The starting design is a nanobody that sits against a largely helical patch of a DUF4248 domain-containing protein from an unclassified Prevotella, touching it with all three CDR loops.

The target sequence: MKNLEIRIYGKRELARLYFPKTKTEKGALNNLKLWIKGNTELTEALLACGRAKCAQRYFPEEVTLIIYYLGEP

The starting nanobody: EVQLVESGGGTVQPGGSLRLSCEVSGTSFSIYGMGWDRQAPGKQRELVATIPRSGNTNYADSVKGRFAISRDKDKNTVYLEMNNLKPEDTAVYYCDVLVRYRSTGRFAISWGQGTQVTVSS

Predicted starting complex, target first:
């Protein structure tokens, strides 16, 4: 029943949810980025979003895709 | 609007089998993935199986070797074959679909209303 709220997340904010044991936010973000890049279908879906680049945030649609392909944190 | 129609649930004895079906209907969207979730009483909803556009299926560890997900691309229908059912498989099973609407380009996940599966001796 508890599901991640679909909203804008800071990329580091979301990464900390996925990797709570990683000591730094930068380390958690790197882990999340590697996981995303390893999922070809997620990567393709994120490109298909057509979203203007934002270095610091995932928009709700991107969060939807991430949780679908990687599962909830 | 995405409409999902689930069927195939019911009550079976331990060791039994069921086949769930979910037909996805509606217009003006592309399907990016289909799957099944379940929620047992007092538990969080959990992912059971997914089948993305590539066809590379994924399963929860608890059902590997016993459940098989498949889809019929011509009918936008996803199936879950459940074999060697155990009491811990008792749950409401929800079909899910990841879609992208053609008019807006937006992605969304839709769930069905759920179908009850009960495994009891």
């Amino acid at each position: 029943m508890k599901n991640l709220e679909i909203r804008i997340y800071g990329k580091r904010e979301l990464a900390r949810l996925y990797f709570p044991k990683t000591k730094t936010e930068k380390g958690a973000l790197n882990n999340l980025k590697l996981w995303i890049k390893g999922n070809t279908e997620l990567t393709e879906a994120l490109l298909a979003c057509g979203r203007a680049k934002c270095a610091q945030r995932y928009f709700p649609e991107e969060v939807t895709l991430i949780i679908y392909y990687l599962g909830e944190p | 609007e995405v409409q999902l129609v689930e069927s195939g649930g019911g009550t079976v004895q331990p060791g039994g089998s069921l086949r769930l079906s979910c037909e996805v209907s509606g217009t003006s969207f592309s399907i990016y993935g289909m799957g099944w979730d379940r929620q047992a009483p007092g538990k969080q909803r959990e992912l059971v199986a997914t089948i993305p556009r590539s066809g590379n299926t994924n399963y929860a560890d608890s059902v590997k070797g016993r459940f098989a997900i498949s889809r019929d691309k011509d009918k936008n229908t996803v199936y879950l074959e459940m074999n060697n059912l155990k009491p811990e498989d008792t749950a409401v099973y929800y079909c899910d679909v990841l879609v992208r609407y053609r008019s807006t380009g937006r992605f969304a996940i839709s769930w069905g209303q759920g179908t009850q599966v009960t495994v009891s001796s």

Numbering runs sequentially along each chain, not by an antibody scheme. The target's Y68 hydrogen-bonds to the backbone of G33 and M34 in CDR1 and to D96 in CDR3. In CDR2, P52 and S54 meet the target's E41. CDR3 also lays L98, F107 and I109 across the helices, while its R100 reaches the target's A48. All structures here are predictions, and effects on binding are computed from them, not measured.

Trial 1 applies P52H+F107N, and predicted affinity falls. In the starting design, our baseline, F107 covers the target's A45, A48, C49, E61 and L65. A small, polar asparagine probably suits that mostly nonpolar patch poorly, but the variant has no reliable pose, and the histidine may share the blame.

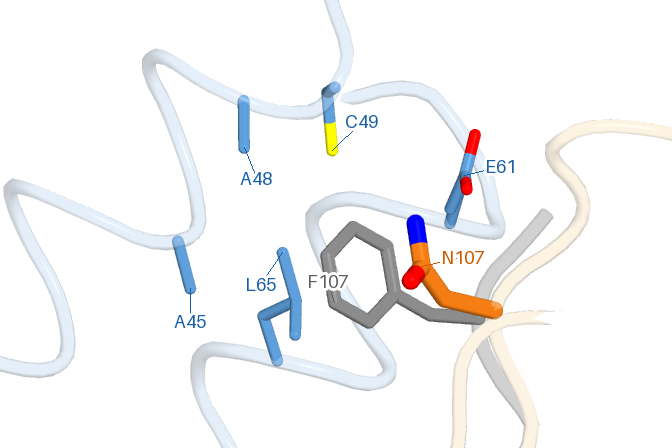
F107N superimposed near target A45, A48, C49, E61 and L65, with the old side chain gray, the new one orange and target residues blue. Only one of the repeated predictions is pictured each time, with dashes for its possible hydrogen bonds; the description keeps to bonds found in a majority of the models.

With S54K+L98I in trial 2, predicted affinity drops. S54 normally hydrogen-bonds to the target's E41, and L98 nestles among target L65, Y68 and Y69. Lysine offers a complementary charge and isoleucine stays hydrophobic, yet no convincing complex emerges, suggesting that shape matters at one or both sites.

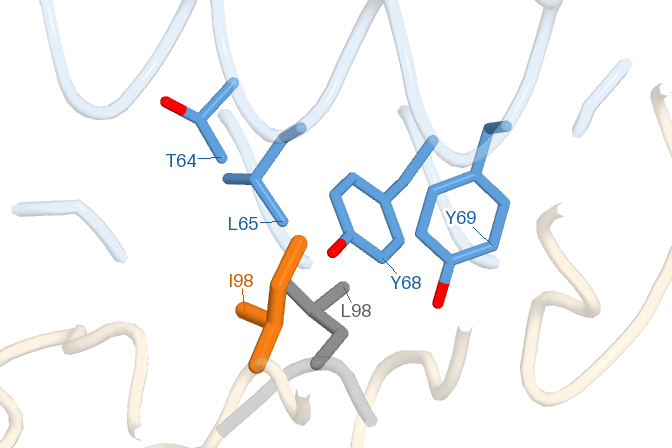
L98I beside target T64, L65, Y68 and Y69.

Trial 3 brings T50H+I109V, and predicted affinity rises. T50 had no stable contact, whereas histidine rests against the target's Y68. The shorter V109 gives up target T64 but keeps Y68, which the binder's D96 now also presses against. A snugger enclosure of that tyrosine may explain the gain. Both mutations enter the baseline.

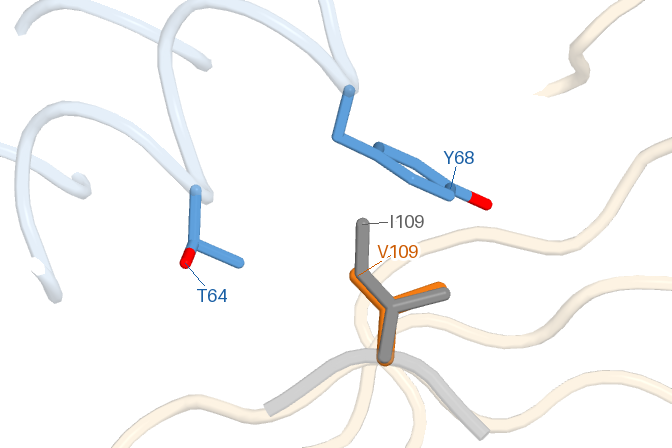
I109V next to target T64 and Y68.

R53S+F107Y, in trial 4, sends predicted affinity sharply down. R53 was bonding to the target's E41 through its backbone, which serine could also do in principle. Tyrosine's extra hydroxyl may be hard to accommodate where F107 sat, though without a trustworthy pose that remains a guess.

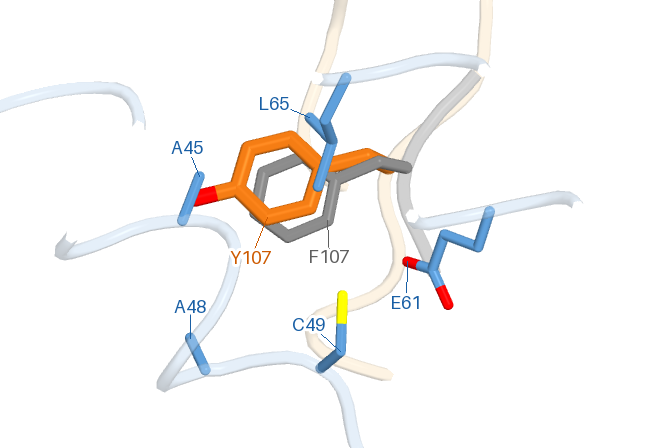
F107Y among target A45, A48, C49, E61 and L65.

In trial 5, S30D+P52T raises predicted affinity. Binder position 30 makes no lasting contact before or after. T52 keeps proline's contact with the target's E41, adds a hydrogen bond to it and reaches target Y69. That seems the likelier source of the gain, even as the binder's D96 loses its packing against Y68. Both mutations carry forward.

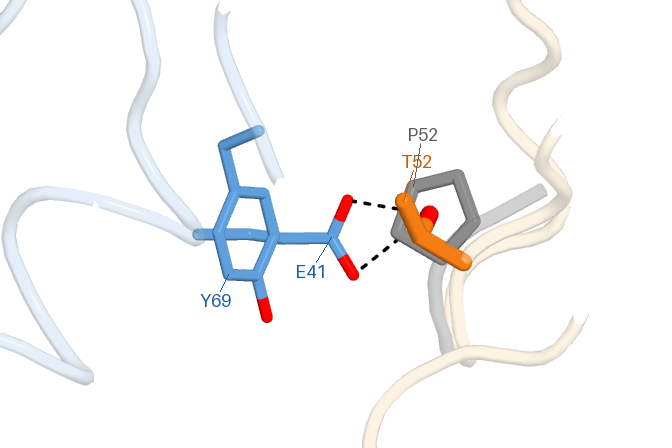
P52T with target E41 and Y69.

Trial 6 tests T52F+G105K, and predicted affinity rises substantially. F52 trades threonine's E41 contacts for packing against both target tyrosines, Y68 and Y69, plausibly a good home for an aromatic ring. K105 only grazes target A48 and E61. Meanwhile the binder's R53 regains its backbone bond to E41, and D96 its packing against Y68. This becomes the baseline.

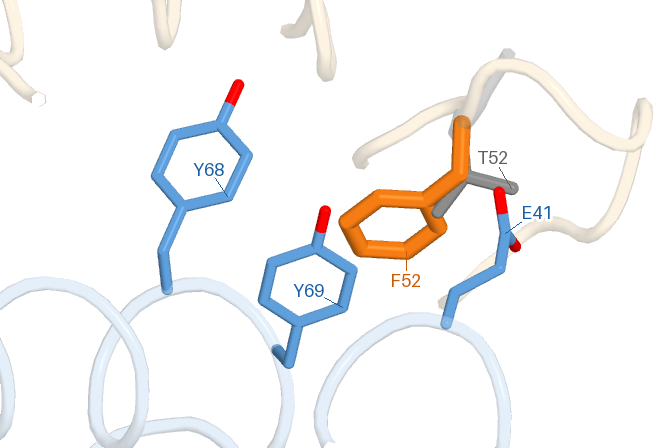
T52F alongside target E41, Y68 and Y69.

Trial 7 introduces G33V+D96L, and predicted affinity falls steeply. Both original residues hydrogen-bond to the target's Y68. Leucine cannot replace aspartate's side-chain bond, and valine adds bulk where glycine had none. Either could disrupt the tyrosine's site, and the variant cannot be placed with confidence.

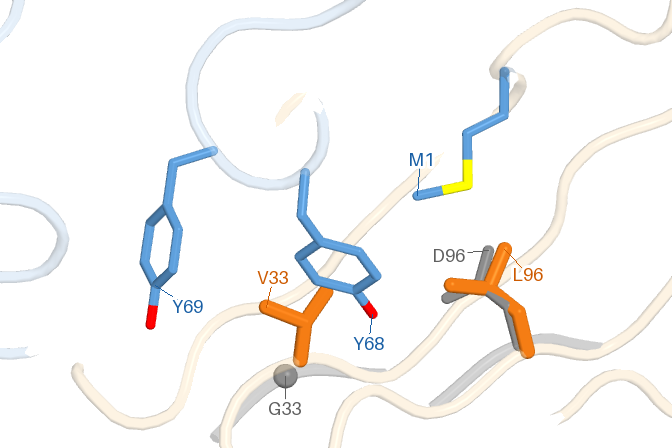
G33V+D96L superimposed near target M1, Y68 and Y69.

F52M+R100Y lowers predicted affinity in trial 8. M52 still touches the target's Y68 and Y69, and Y100 preserves arginine's packing and hydrogen bond with target A48. The binder's K105 even gains a backbone bond to target G50. The contacts alone do not explain this loss.

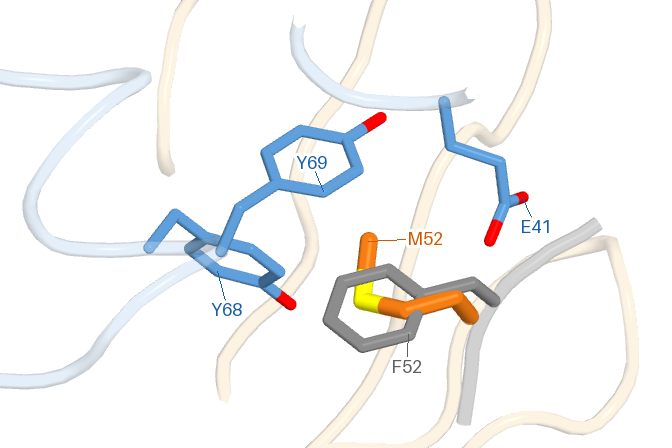
F52M near target E41, Y68 and Y69.

Trial 9 pairs S54T+L98V, and predicted affinity drops a long way. The shorter V98 keeps the target's Y68 but loses L65 and Y69. Binder positions 53 and 54 lose their backbone bonds to target E41, although T54's side chain still bonds there. New contacts from F52 and N56 to E41, and from V109 to target T64, apparently fail to compensate.

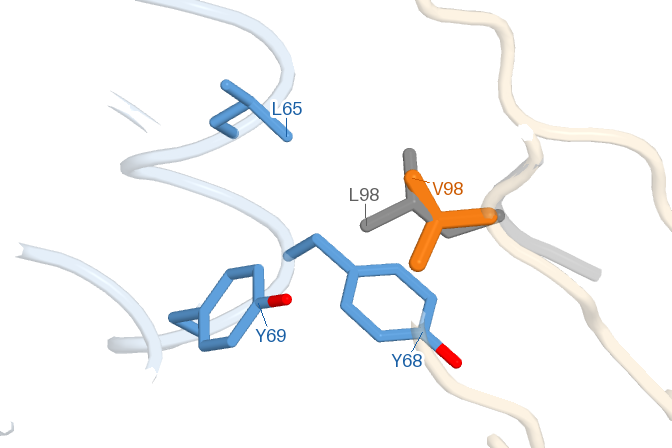
L98V with target L65, Y68 and Y69.

For L98K+V109I, in trial 10, the fall in predicted affinity is large. No dependable pose results. Isoleucine merely restores the starting residue beside the target's Y68, so suspicion leans toward lysine, which would bring a charge into leucine's hydrophobic seat among target L65, Y68 and Y69.

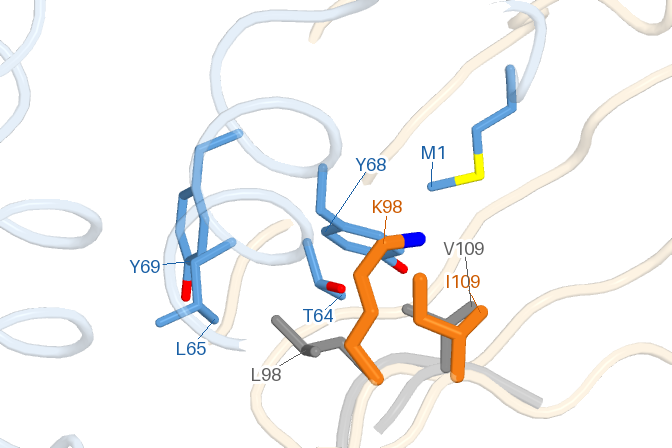
L98K+V109I superimposed near target M1, T64, L65, Y68 and Y69.

Trial 11 makes N58L+D96N, and predicted affinity falls heavily. In the baseline, N58 hydrogen-bonds to the backbone of the target's Y69, which leucine's side chain cannot do. The nanobody adopts another pose, with L58 against target A48 and C49. N96 still bonds to target Y68, so holding that tyrosine seems insufficient by itself.

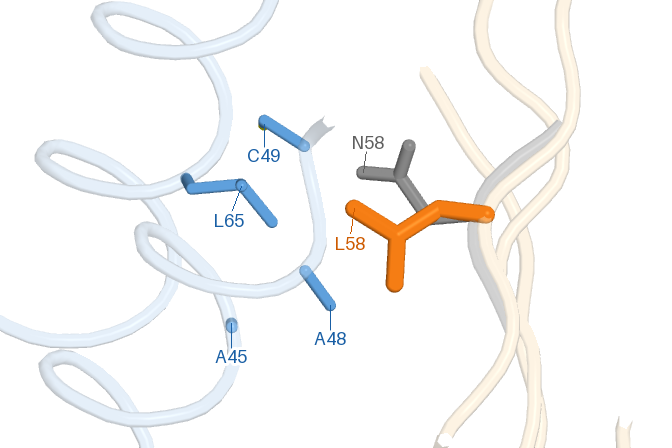
N58L in superimposed binders, with target A45, A48, C49 and L65.

With Y32V+G35Q in trial 12, predicted affinity plunges. Y32 only brushes the target's Y69, as G35 does its Y68, so little direct contact is at stake. The variant's placement is uncertain, but glutamine may fill space that glycine leaves open for Y68.

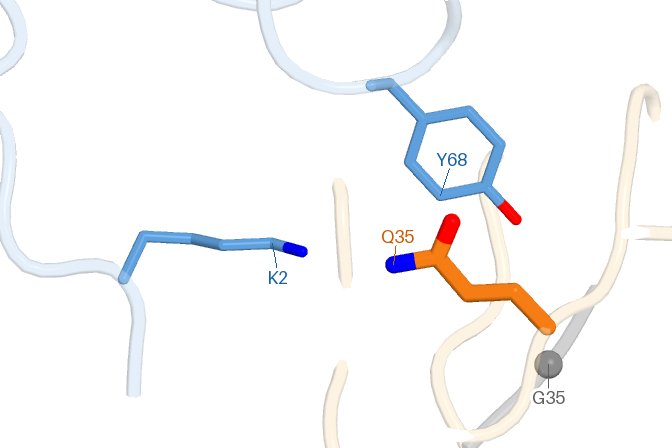
G35Q beside target K2 and Y68.

Trial 13 tries G33I+R100K, and predicted affinity ends up far lower. The nanobody shifts: I33 lies against target T64 and Y68 without glycine's backbone hydrogen bond, and K100 bonds to the backbone of target L4 instead of A48. Added bulk at position 33 may force the rearrangement.

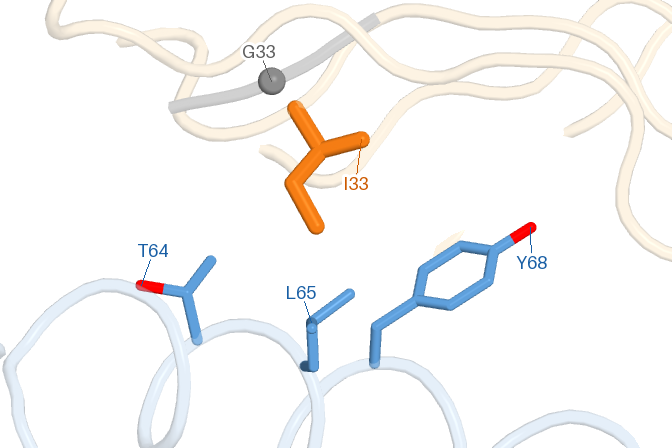
G33I in superimposed binders, with target T64, L65 and Y68.

In trial 14, Y32W+R53E leaves predicted affinity about level. W32 finds the target's E44 and A45, and the binder's Q44 bonds to the backbone of target N3, with no net benefit. E53 keeps the bond to target E41 despite the charge reversal, as a backbone interaction can. The mutations might be neutral or might cancel out, and neither is kept.

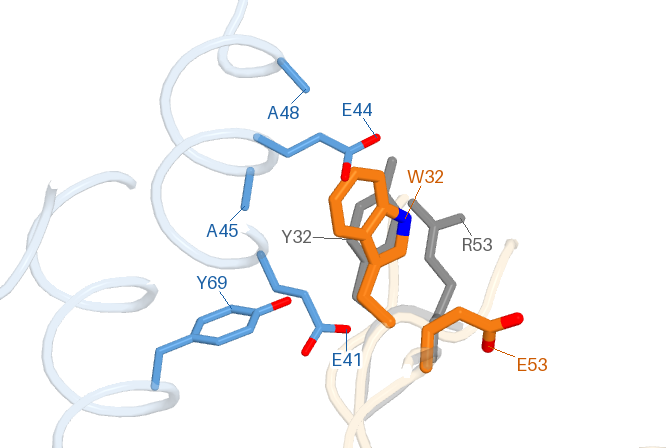
Y32W+R53E with target E41, E44, A45, A48 and Y69.

Trial 15 applies F52N+F107L, and predicted affinity falls sharply. The pair removes one aromatic ring from the target's Y68 and Y69 and another from the patch around its A48 and L65. The smaller replacements probably cover these surfaces less well, though no clear pose is available to confirm it.

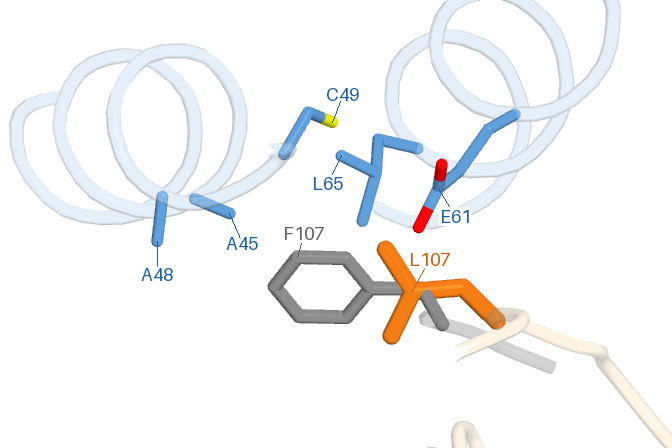
F107L among target A45, A48, C49, E61 and L65.

N56Y+D96E, in trial 16, brings a large drop in predicted affinity. Glutamate keeps aspartate's charge but is a carbon longer, and it loses the hydrogen bond to the target's Y68, hinting that reach matters here. Y56 finds no stable partner. The binder also loses S54's packing against target E41 and N58's bond to target Y69.

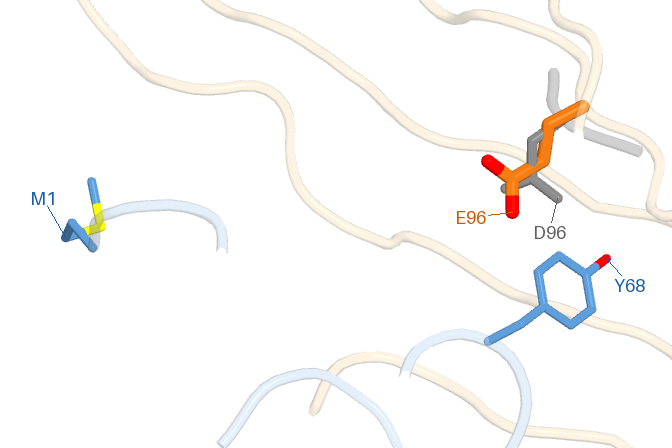
D96E near target M1 and Y68.

Trial 17 combines G33F+H50F, and predicted affinity tumbles. In the baseline, both positions hydrogen-bond with the target's Y68, H50 reaching its backbone. Those bonds vanish in an altered pose, where F33 meets target T64, L65 and Y68, and F50 moves to target A45 and L65. The new rings may not fit the original arrangement.

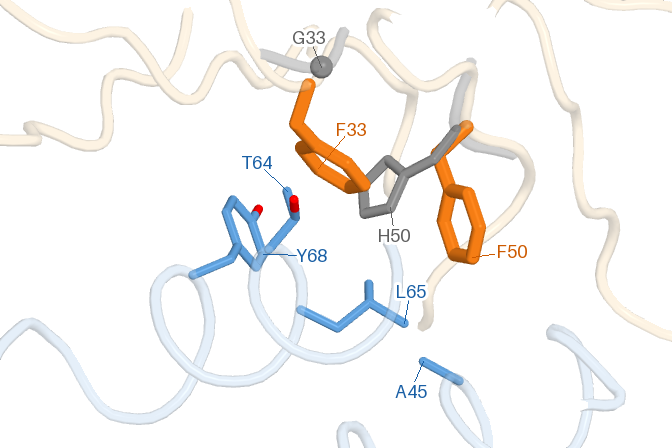
G33F+H50F in superimposed binders, with target A45, T64, L65 and Y68.

Under Y32I+D96W in trial 18, predicted affinity falls far below the baseline's. Y32 has little contact to lose, whereas tryptophan puts a bulky ring where aspartate bonded to the target's Y68. Crowding is a plausible cause, but the modelled complex is too uncertain to show it.

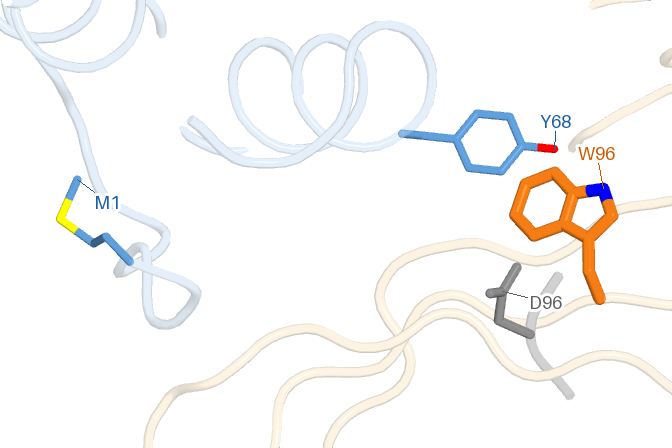
D96W beside target M1 and Y68.

Trial 19 tests N58Y+L98F, and predicted affinity drops steeply. The nanobody sits differently: Y58 lies against target A45 and A48, without asparagine's bond to Y69, and F98 leaves leucine's site for target I6, T64 and I67. The larger side chains may be too much for their original spaces.

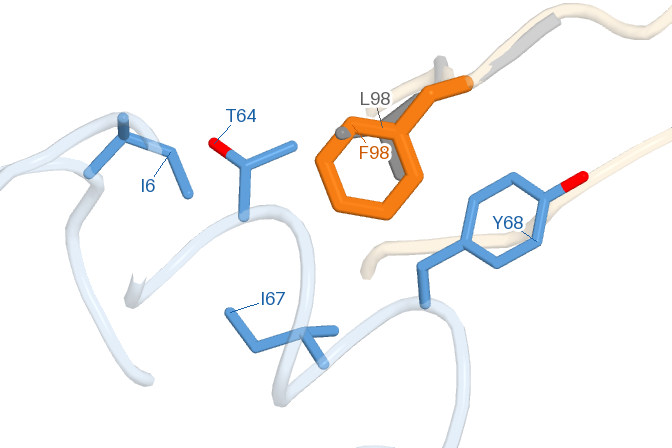
L98F in superimposed binders, with target I6, T64, I67 and Y68.

The best design overall comes from trial 6. It carries S30D+T50H+P52F+G105K+I109V relative to the start, with much higher predicted affinity and a confidently modelled interface.

Its sequence: EVQLVESGGGTVQPGGSLRLSCEVSGTSFDIYGMGWDRQAPGKQRELVAHIFRSGNTNYADSVKGRFAISRDKDKNTVYLEMNNLKPEDTAVYYCDVLVRYRSTKRFAVSWGQGTQVTVSS

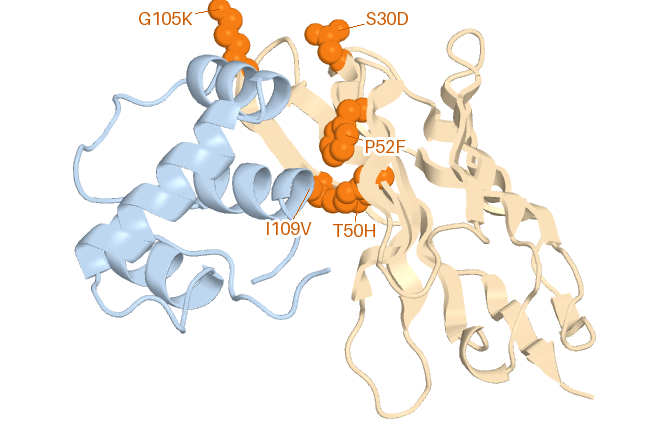
The final complex, with the target pale blue, the binder pale orange and side chains that differ from the start as orange spheres.

The predictions favor a binder that surrounds the target's Y68 and Y69 with both packing and well-placed hydrogen bonds. On the binder, that means phenylalanine at 52, leucine at 98 and a compact valine at 109, together with polar H50, N58 and D96. Glycines at 33 and 35 appear to leave the necessary room. To the sides, S54 and the backbone of position 53 hold the target's E41, while F107 covers the patch around target A48 and L65, and R100 bonds to A48's backbone.

They disfavor bulk at the binder's glycines 33 and 35, hydrophobic replacements for its hydrogen-bonding residues, and even conservative swaps at D96, L98 or F107. Because the mutations came in pairs, these individual preferences are inferences, but every variant that altered one of those three residues has lower predicted affinity.